User: The target is a bacterial DUF1330 domain-containing protein.

Target sequence: MFYVISRVGTYVLGIQSGRCVVVYALNVFNFIEGQENDYKEYSVKAGKIIYGKGGRVISSGWNPIRELRGDIKRRHMIVVEFPSEQVFQEFLDEAEKDDIHRLRENSTADYIWTLYEPWDMREWVKHSK

Starting minibinder: GKSTDELQAIVDRVLAEVKAENGGEVTPEAIEQFVDRVIALFDSGELTEADVYGIMNMLGHPIFVPNLTQEQRDLFYLVFKEELTEAKARKAQ

This is the structural model for those sequences.
């Protein structure tokens, strides 16, 4: 697993620094009843930016089936994949310039929006410490 | 470019057409036919690049197209990505 590049840099197991790696944006929220058209407009405008920059929706869910642990508080989930954290930031900046976030804010409630790194479980399991 | 309603109408129409030609199902062939038709609209100038991205988003998002499996949504994305890349290259010549 380990190797060392003595002149330029060193890779050590588990080091994540400044690399262009995929990120996942988790969106969990509710609709405000009667405001679905604003969400649709947001989704089209945001989607054009997201897909144009190489991102995509990779998973979505609605209408929770069963409470397995904890309380059900949000009825929609969407995971958006971006090629990098920098591309996600570019999306945020462009959406801010175009005032697109307002459409989301007006149409959704209880919004949780979190950016995650990919989890490489094989490397995690191999951790010898 | 197209409004949200106009993009939705295109998606609904073309999806219905390709399903009818493929036994009422969204088969891999229907997906390829859908993408070919949208790319033809891009090639002709009727749709902008941004319009195509809007359609790609709609096919990945249940609020616009609720009855696709994730496998179908993934295949739409793969085929669109490949075909749009080629179409953009053709227009750049």
């Amino acid at each position: 697993m380990f190797y060392v590049i003595s002149r330029v840099g060193t890779y050590v197991l588990g080091i994540q620094s400044g690399r262009c790696v995929v990120v996942y944006a988790l969106n969990v929220f509710n609709f405000i009843e009667g405001q679905e058209n604003d969400y649709k407009e947001y989704s089209v405008k945001a989607g054009k930016i997201i897909y144009g920059k190489g991102g995509r929706v990779i998973s979505s869910g609605w209408n929770p089936i069963r409470e397995l642990r904890g309380d059900i508080k949000r009825r929609h989930m969407i995971v958006v994949e971006f090629p990098s954290e920098q591309v996600f930031q570019e999306f945020l900046d462009e959406a801010e310039k175009d005032d697109i976030h307002r459409l989301r804010e007006n149409s959704t409630a209880d919004y949780i929006w979190t950016l995650y790194e990919p989890w490489d479980m094989r490397e995690w399991v191999k951790h010898s410490k | 470019g197209k409004s949200t309603d106009e993009l939705q109408a295109i998606v609904d129409r073309v999806l219905a057409e390709v399903k009818a030609e493929n036994g009422g199902e969204v088969t891999p062939e229907a997906i390829e036919q859908f993408v070919d038709r949208v790319i033809a609209l891009f090639d002709s100038g009727e749709l902008t690049e941004a319009d195509v991205y809007g359609i790609m988003n709609m096919l990945g998002h249940p609020i616009f197209v609720p009855n696709l499996t994730q496998e179908q949504r993934d295949l739409f994305y793969l085929v669109f990505k490949e075909e749009l890349t080629e179409a953009k290259a053709r227009k750049a010549q």

Expert: Every structure and outcome here is a computed prediction, with nothing measured in an experiment.

User: What does I to Q at position 63, in a binder loop, do?

Expert: It is predicted to be neutral, so the starting design remains the incumbent, the best so far. Isoleucine rests against target F31, Y39 and K40, whereas glutamine finds no lasting partner. Binder N57 and H61 lose hydrogen bonds to target S43 and Y39, and binder P62 leaves target S60, though H61 now reaches target V57. The contacts don't explain why these losses cost so little.

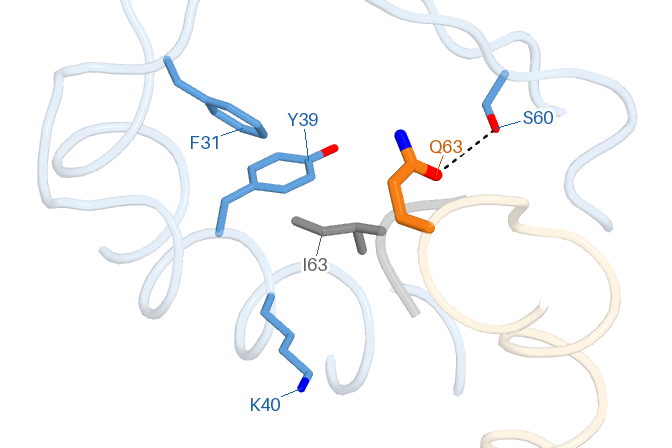
I to Q at position 63 near target F31, Y39, K40 and S60, with the old side chain gray, the new one orange and target residues blue. Throughout, dashed lines are the polar contacts of just the one model drawn; the text follows the consensus of the predictions, so the two can differ.

User: And D to Y at position 74, in the binder's fourth helix?

Expert: This edit is predicted to be tolerated, without gain, and is not kept. Aspartate forms a salt bridge with target R56. Tyrosine lies against that arginine instead, and binder L78 picks up target Y11, so new packing may offset the lost charge pair.

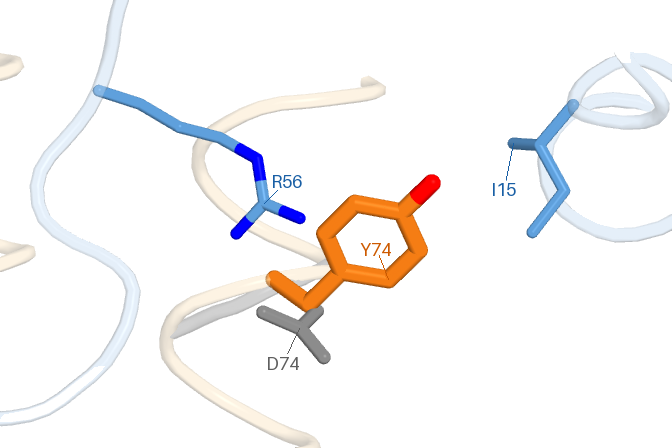
D to Y at position 74, with target I15 and R56 and the old binder overlaid on the new pose.

User: What about K to R at position 2, in the binder's opening loop?

Expert: This mutant is a far better predicted binder and becomes the incumbent. Both side chains are positive and only graze target K48, so the contacts leave the gain unexplained.

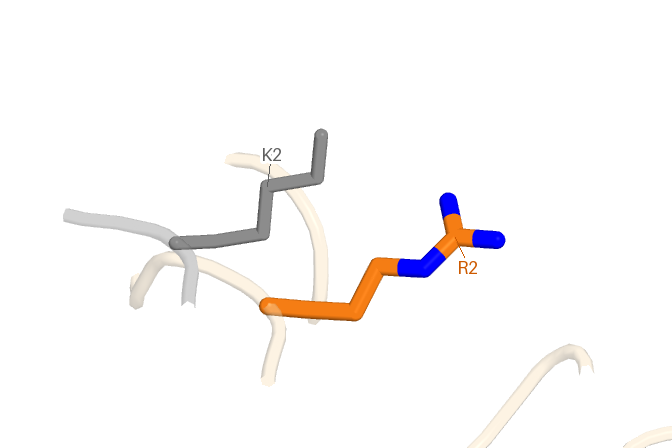
K to R at position 2, with no target residue near enough to draw.

User: With R2 carried forward, how does D to N at position 12, in the first helix, fare?

Expert: It is predicted to be strongly deleterious. Binder D12 has no consistent partner on the target, yet the mutant cannot be placed with confidence. The charge might matter within the binder, but the interface offers no explanation.

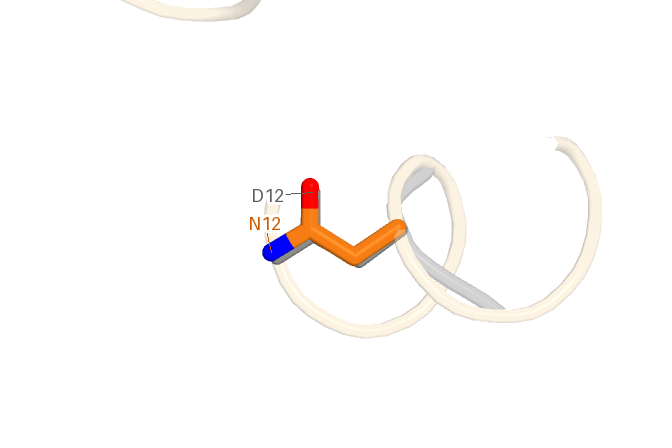
D to N at position 12, overlaid on the earlier pose, with no target residue nearby.

User: What happens with Y to V at position 53, in the third helix?

Expert: The result is a much poorer predicted binder. Tyrosine spans target K48, Y51 and G52, and with valine no reliable pose emerges. A short, branched side chain probably cannot cover that stretch of target helix.

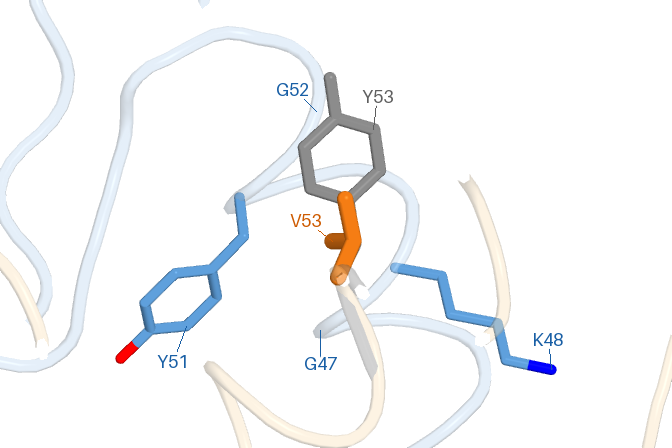
Y to V at position 53, overlaid on the earlier pose beside target G47, K48, Y51 and G52.

User: How about I to T at position 63?

Expert: Threonine is predicted to be very damaging. It merely brushes target K40, giving up isoleucine's contacts with the rings of target F31 and Y39. Lost hydrophobic contact is at best a partial explanation, since glutamine loses it too and is tolerated, albeit in the starting design.

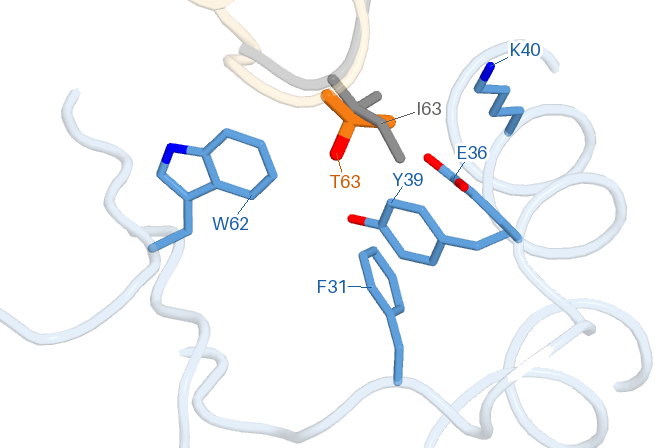
I to T at position 63, with target F31, E36, Y39, K40 and W62.

User: And Y to A at position 53?

Expert: This is a far poorer predicted binder than the incumbent. As with valine, its placement is uncertain. A methyl group presumably cannot replace the broad face that tyrosine presents to target K48, Y51 and G52.

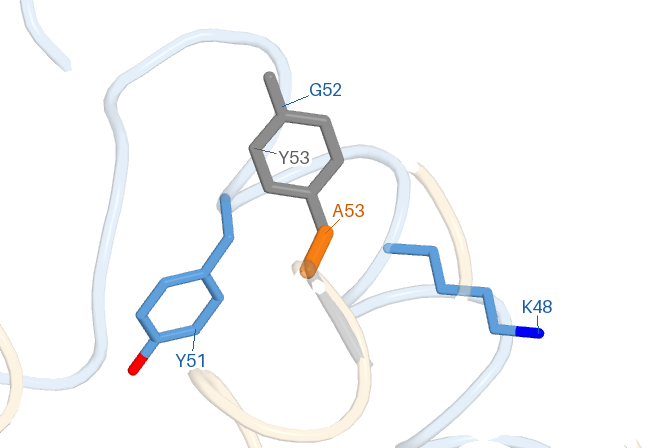
Y to A at position 53, overlaid on the earlier pose beside target K48, Y51 and G52.

User: What does D to R at position 74 do?

Expert: The charge reversal is predicted to be highly deleterious. The salt bridge to target R56 disappears and the binder shifts, with its H61 and I63 both losing target Y39. Since uncharged tyrosine is tolerated here, repulsion between the arginines is a likelier cause than the missing bridge alone.

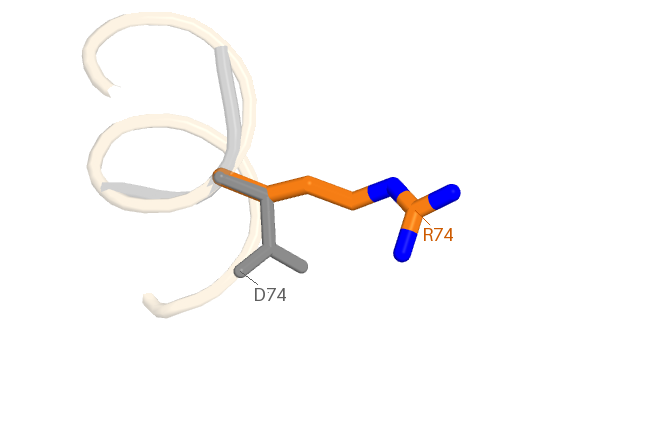
D to R at position 74, with the old binder overlaid on the new pose and no target residue nearby.

User: What about A to D at position 50, in the third helix?

Expert: It is predicted to be advantageous, and the incumbent now carries R2 and D50. Either residue makes only glancing contact with target K48. A negative charge near that lysine may attract it, though no salt bridge appears.

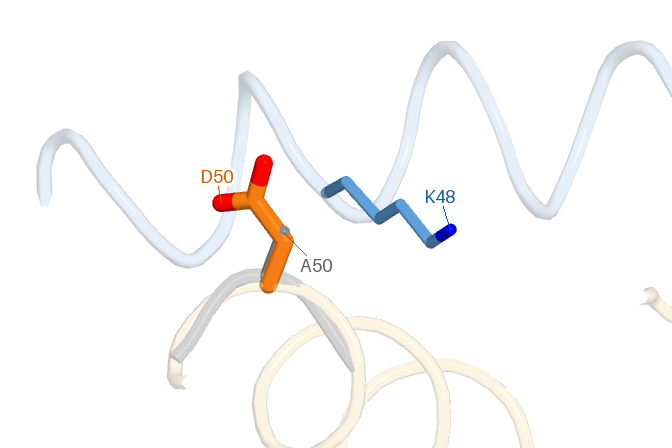
A to D at position 50, beside target K48.

User: How does T to I at position 4, in the first helix, fare?

Expert: It gives a much poorer predicted binder. Threonine hydrogen-bonds to target E41 and sits against target V44. Isoleucine touches both but has no hydroxyl to offer the carboxylate, which suggests that packing cannot substitute for the hydrogen bond.

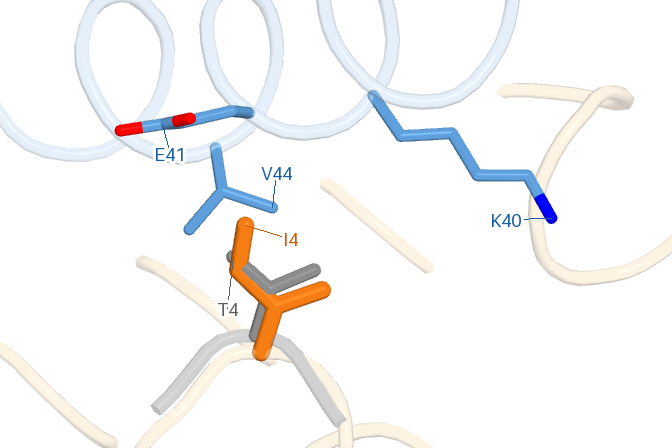
T to I at position 4, with target K40, E41 and V44.

User: And M to Y at position 58, in the third helix?

Expert: That edit is predicted to be deleterious. Tyrosine settles against target V44, which methionine only skims, and binder Y77 gains a hydrogen bond to the backbone of target G54. However, binder T4 loses target E41 and V44, and binder Y53 loses target K48. The bulky ring seems to displace contacts worth more than those it adds.

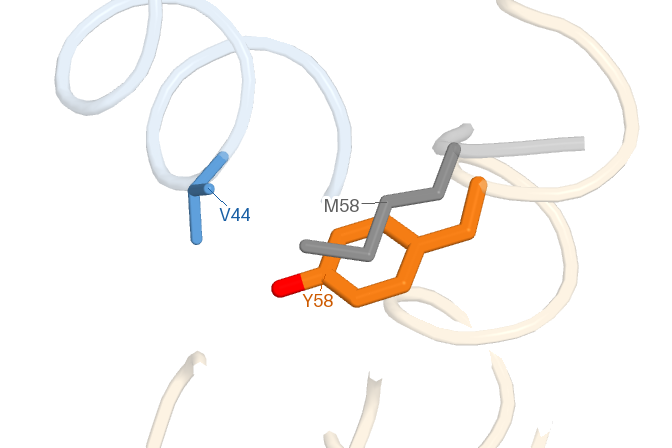
M to Y at position 58, beside target V44.

User: What happens with Y to K at position 53?

Expert: Lysine is predicted to be severely damaging, and no dependable pose results. Its charge could repel target K48, but valine and alanine also fare badly, so losing the ring against target K48, Y51 and G52 is the likelier shared cause.

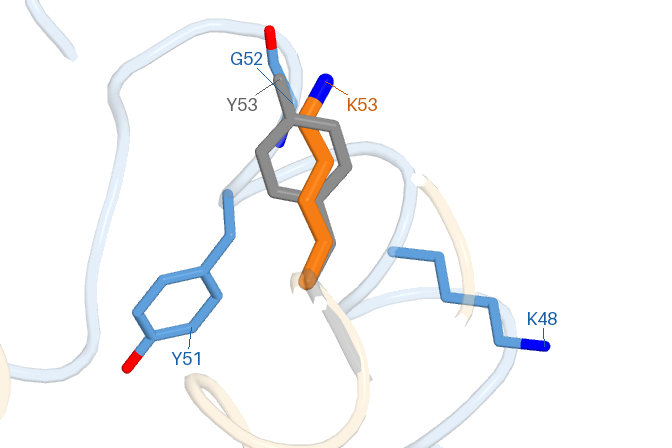
Y to K at position 53, overlaid on the earlier pose beside target K48, Y51 and G52.

User: How about H to N at position 61, in the loop after the third helix?

Expert: This mutant is a far poorer predicted binder. Histidine hydrogen-bonds to target Y39 and nestles against both it and target I78. Asparagine bonds to target S43 instead, which apparently cannot make up for a ring that supplies both polar and packing contacts.

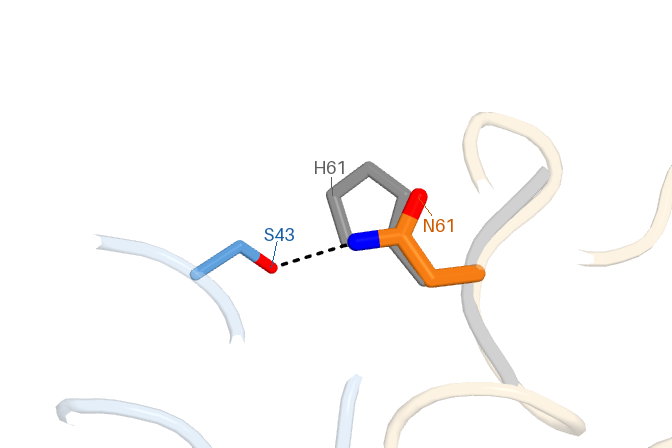
H to N at position 61, with target S43 and the old binder overlaid on the new pose.

User: What does R to E at position 2 do?

Expert: It is predicted to be neutral, and the incumbent keeps R2. Glutamate, like arginine, hardly meets target K48, so positive charge appears unnecessary here.

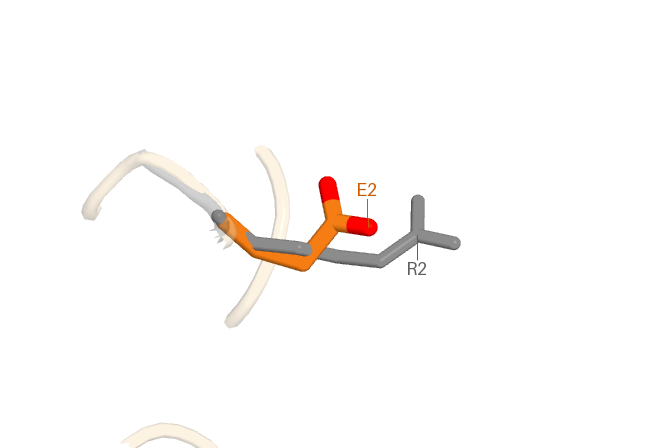
R to E at position 2, with the old binder overlaid on the new pose and no target residue nearby.

User: And R to N at position 2?

Expert: Asparagine is predicted to be tolerated, with no advantage, so R2 stays. Contact with target K48 remains marginal. Positive, negative and uncharged residues perform alike alongside binder D50, leaving the earlier gain over lysine unexplained.

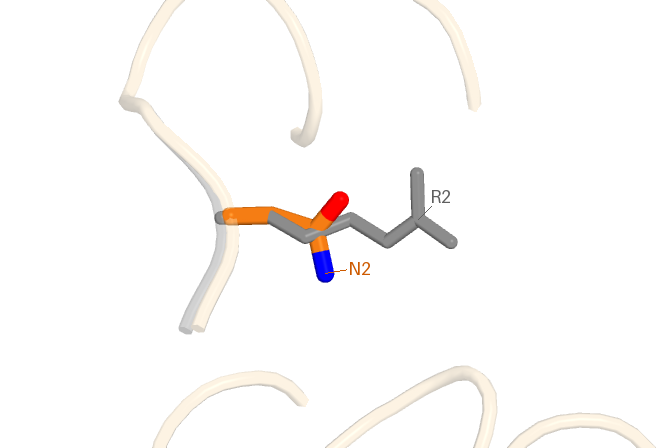
R to N at position 2, with the old binder overlaid on the new pose and no target residue nearby.

User: What about D to R at position 74, now with D50 present?

Expert: Again it is predicted to be strongly deleterious. Arginine forfeits the salt bridge with target R56 and finds no stable replacement, consistent with like charges repelling.

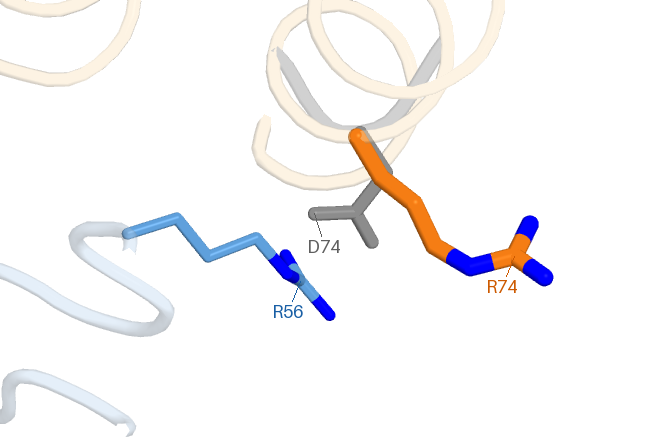
D to R at position 74, beside target R56.

User: Which design comes out best overall?

Expert: The incumbent with K to R at position 2 and A to D at position 50. It is a far better predicted binder than the start, with a confidently modelled interface and the same main contacts.

Final sequence: GRSTDELQAIVDRVLAEVKAENGGEVTPEAIEQFVDRVIALFDSGELTEDDVYGIMNMLGHPIFVPNLTQEQRDLFYLVFKEELTEAKARKAQ

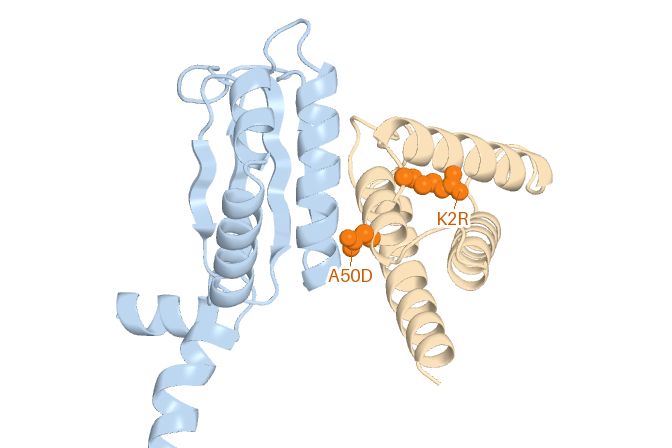
The final complex, with the target pale blue, the binder pale orange and the edited side chains R2 and D50 as orange spheres.

User: What does this target want from a binder?

Expert: The predictions favor tyrosine at binder position 53 across target K48, Y51 and G52, histidine at 61 against target Y39 and I78, and threonine at 4 offering a hydroxyl to target E41. Facing target R56, position 74 accepts aspartate or tyrosine. Isoleucine at 63 suits target F31, Y39 and K40, although glutamine is tolerated in the starting design. Binder M56, N57, P62, F64, Q70 and Y77 complete the interface, but their preferences are untested.

At the binder's edge, the predictions favor aspartate over alanine at 50 and arginine over lysine at 2, where glutamate and asparagine do about as well as arginine. They argue against valine, alanine or lysine at 53, arginine at 74, isoleucine at 4, tyrosine at 58, threonine at 63, and asparagine at 61 or even at 12, away from the interface.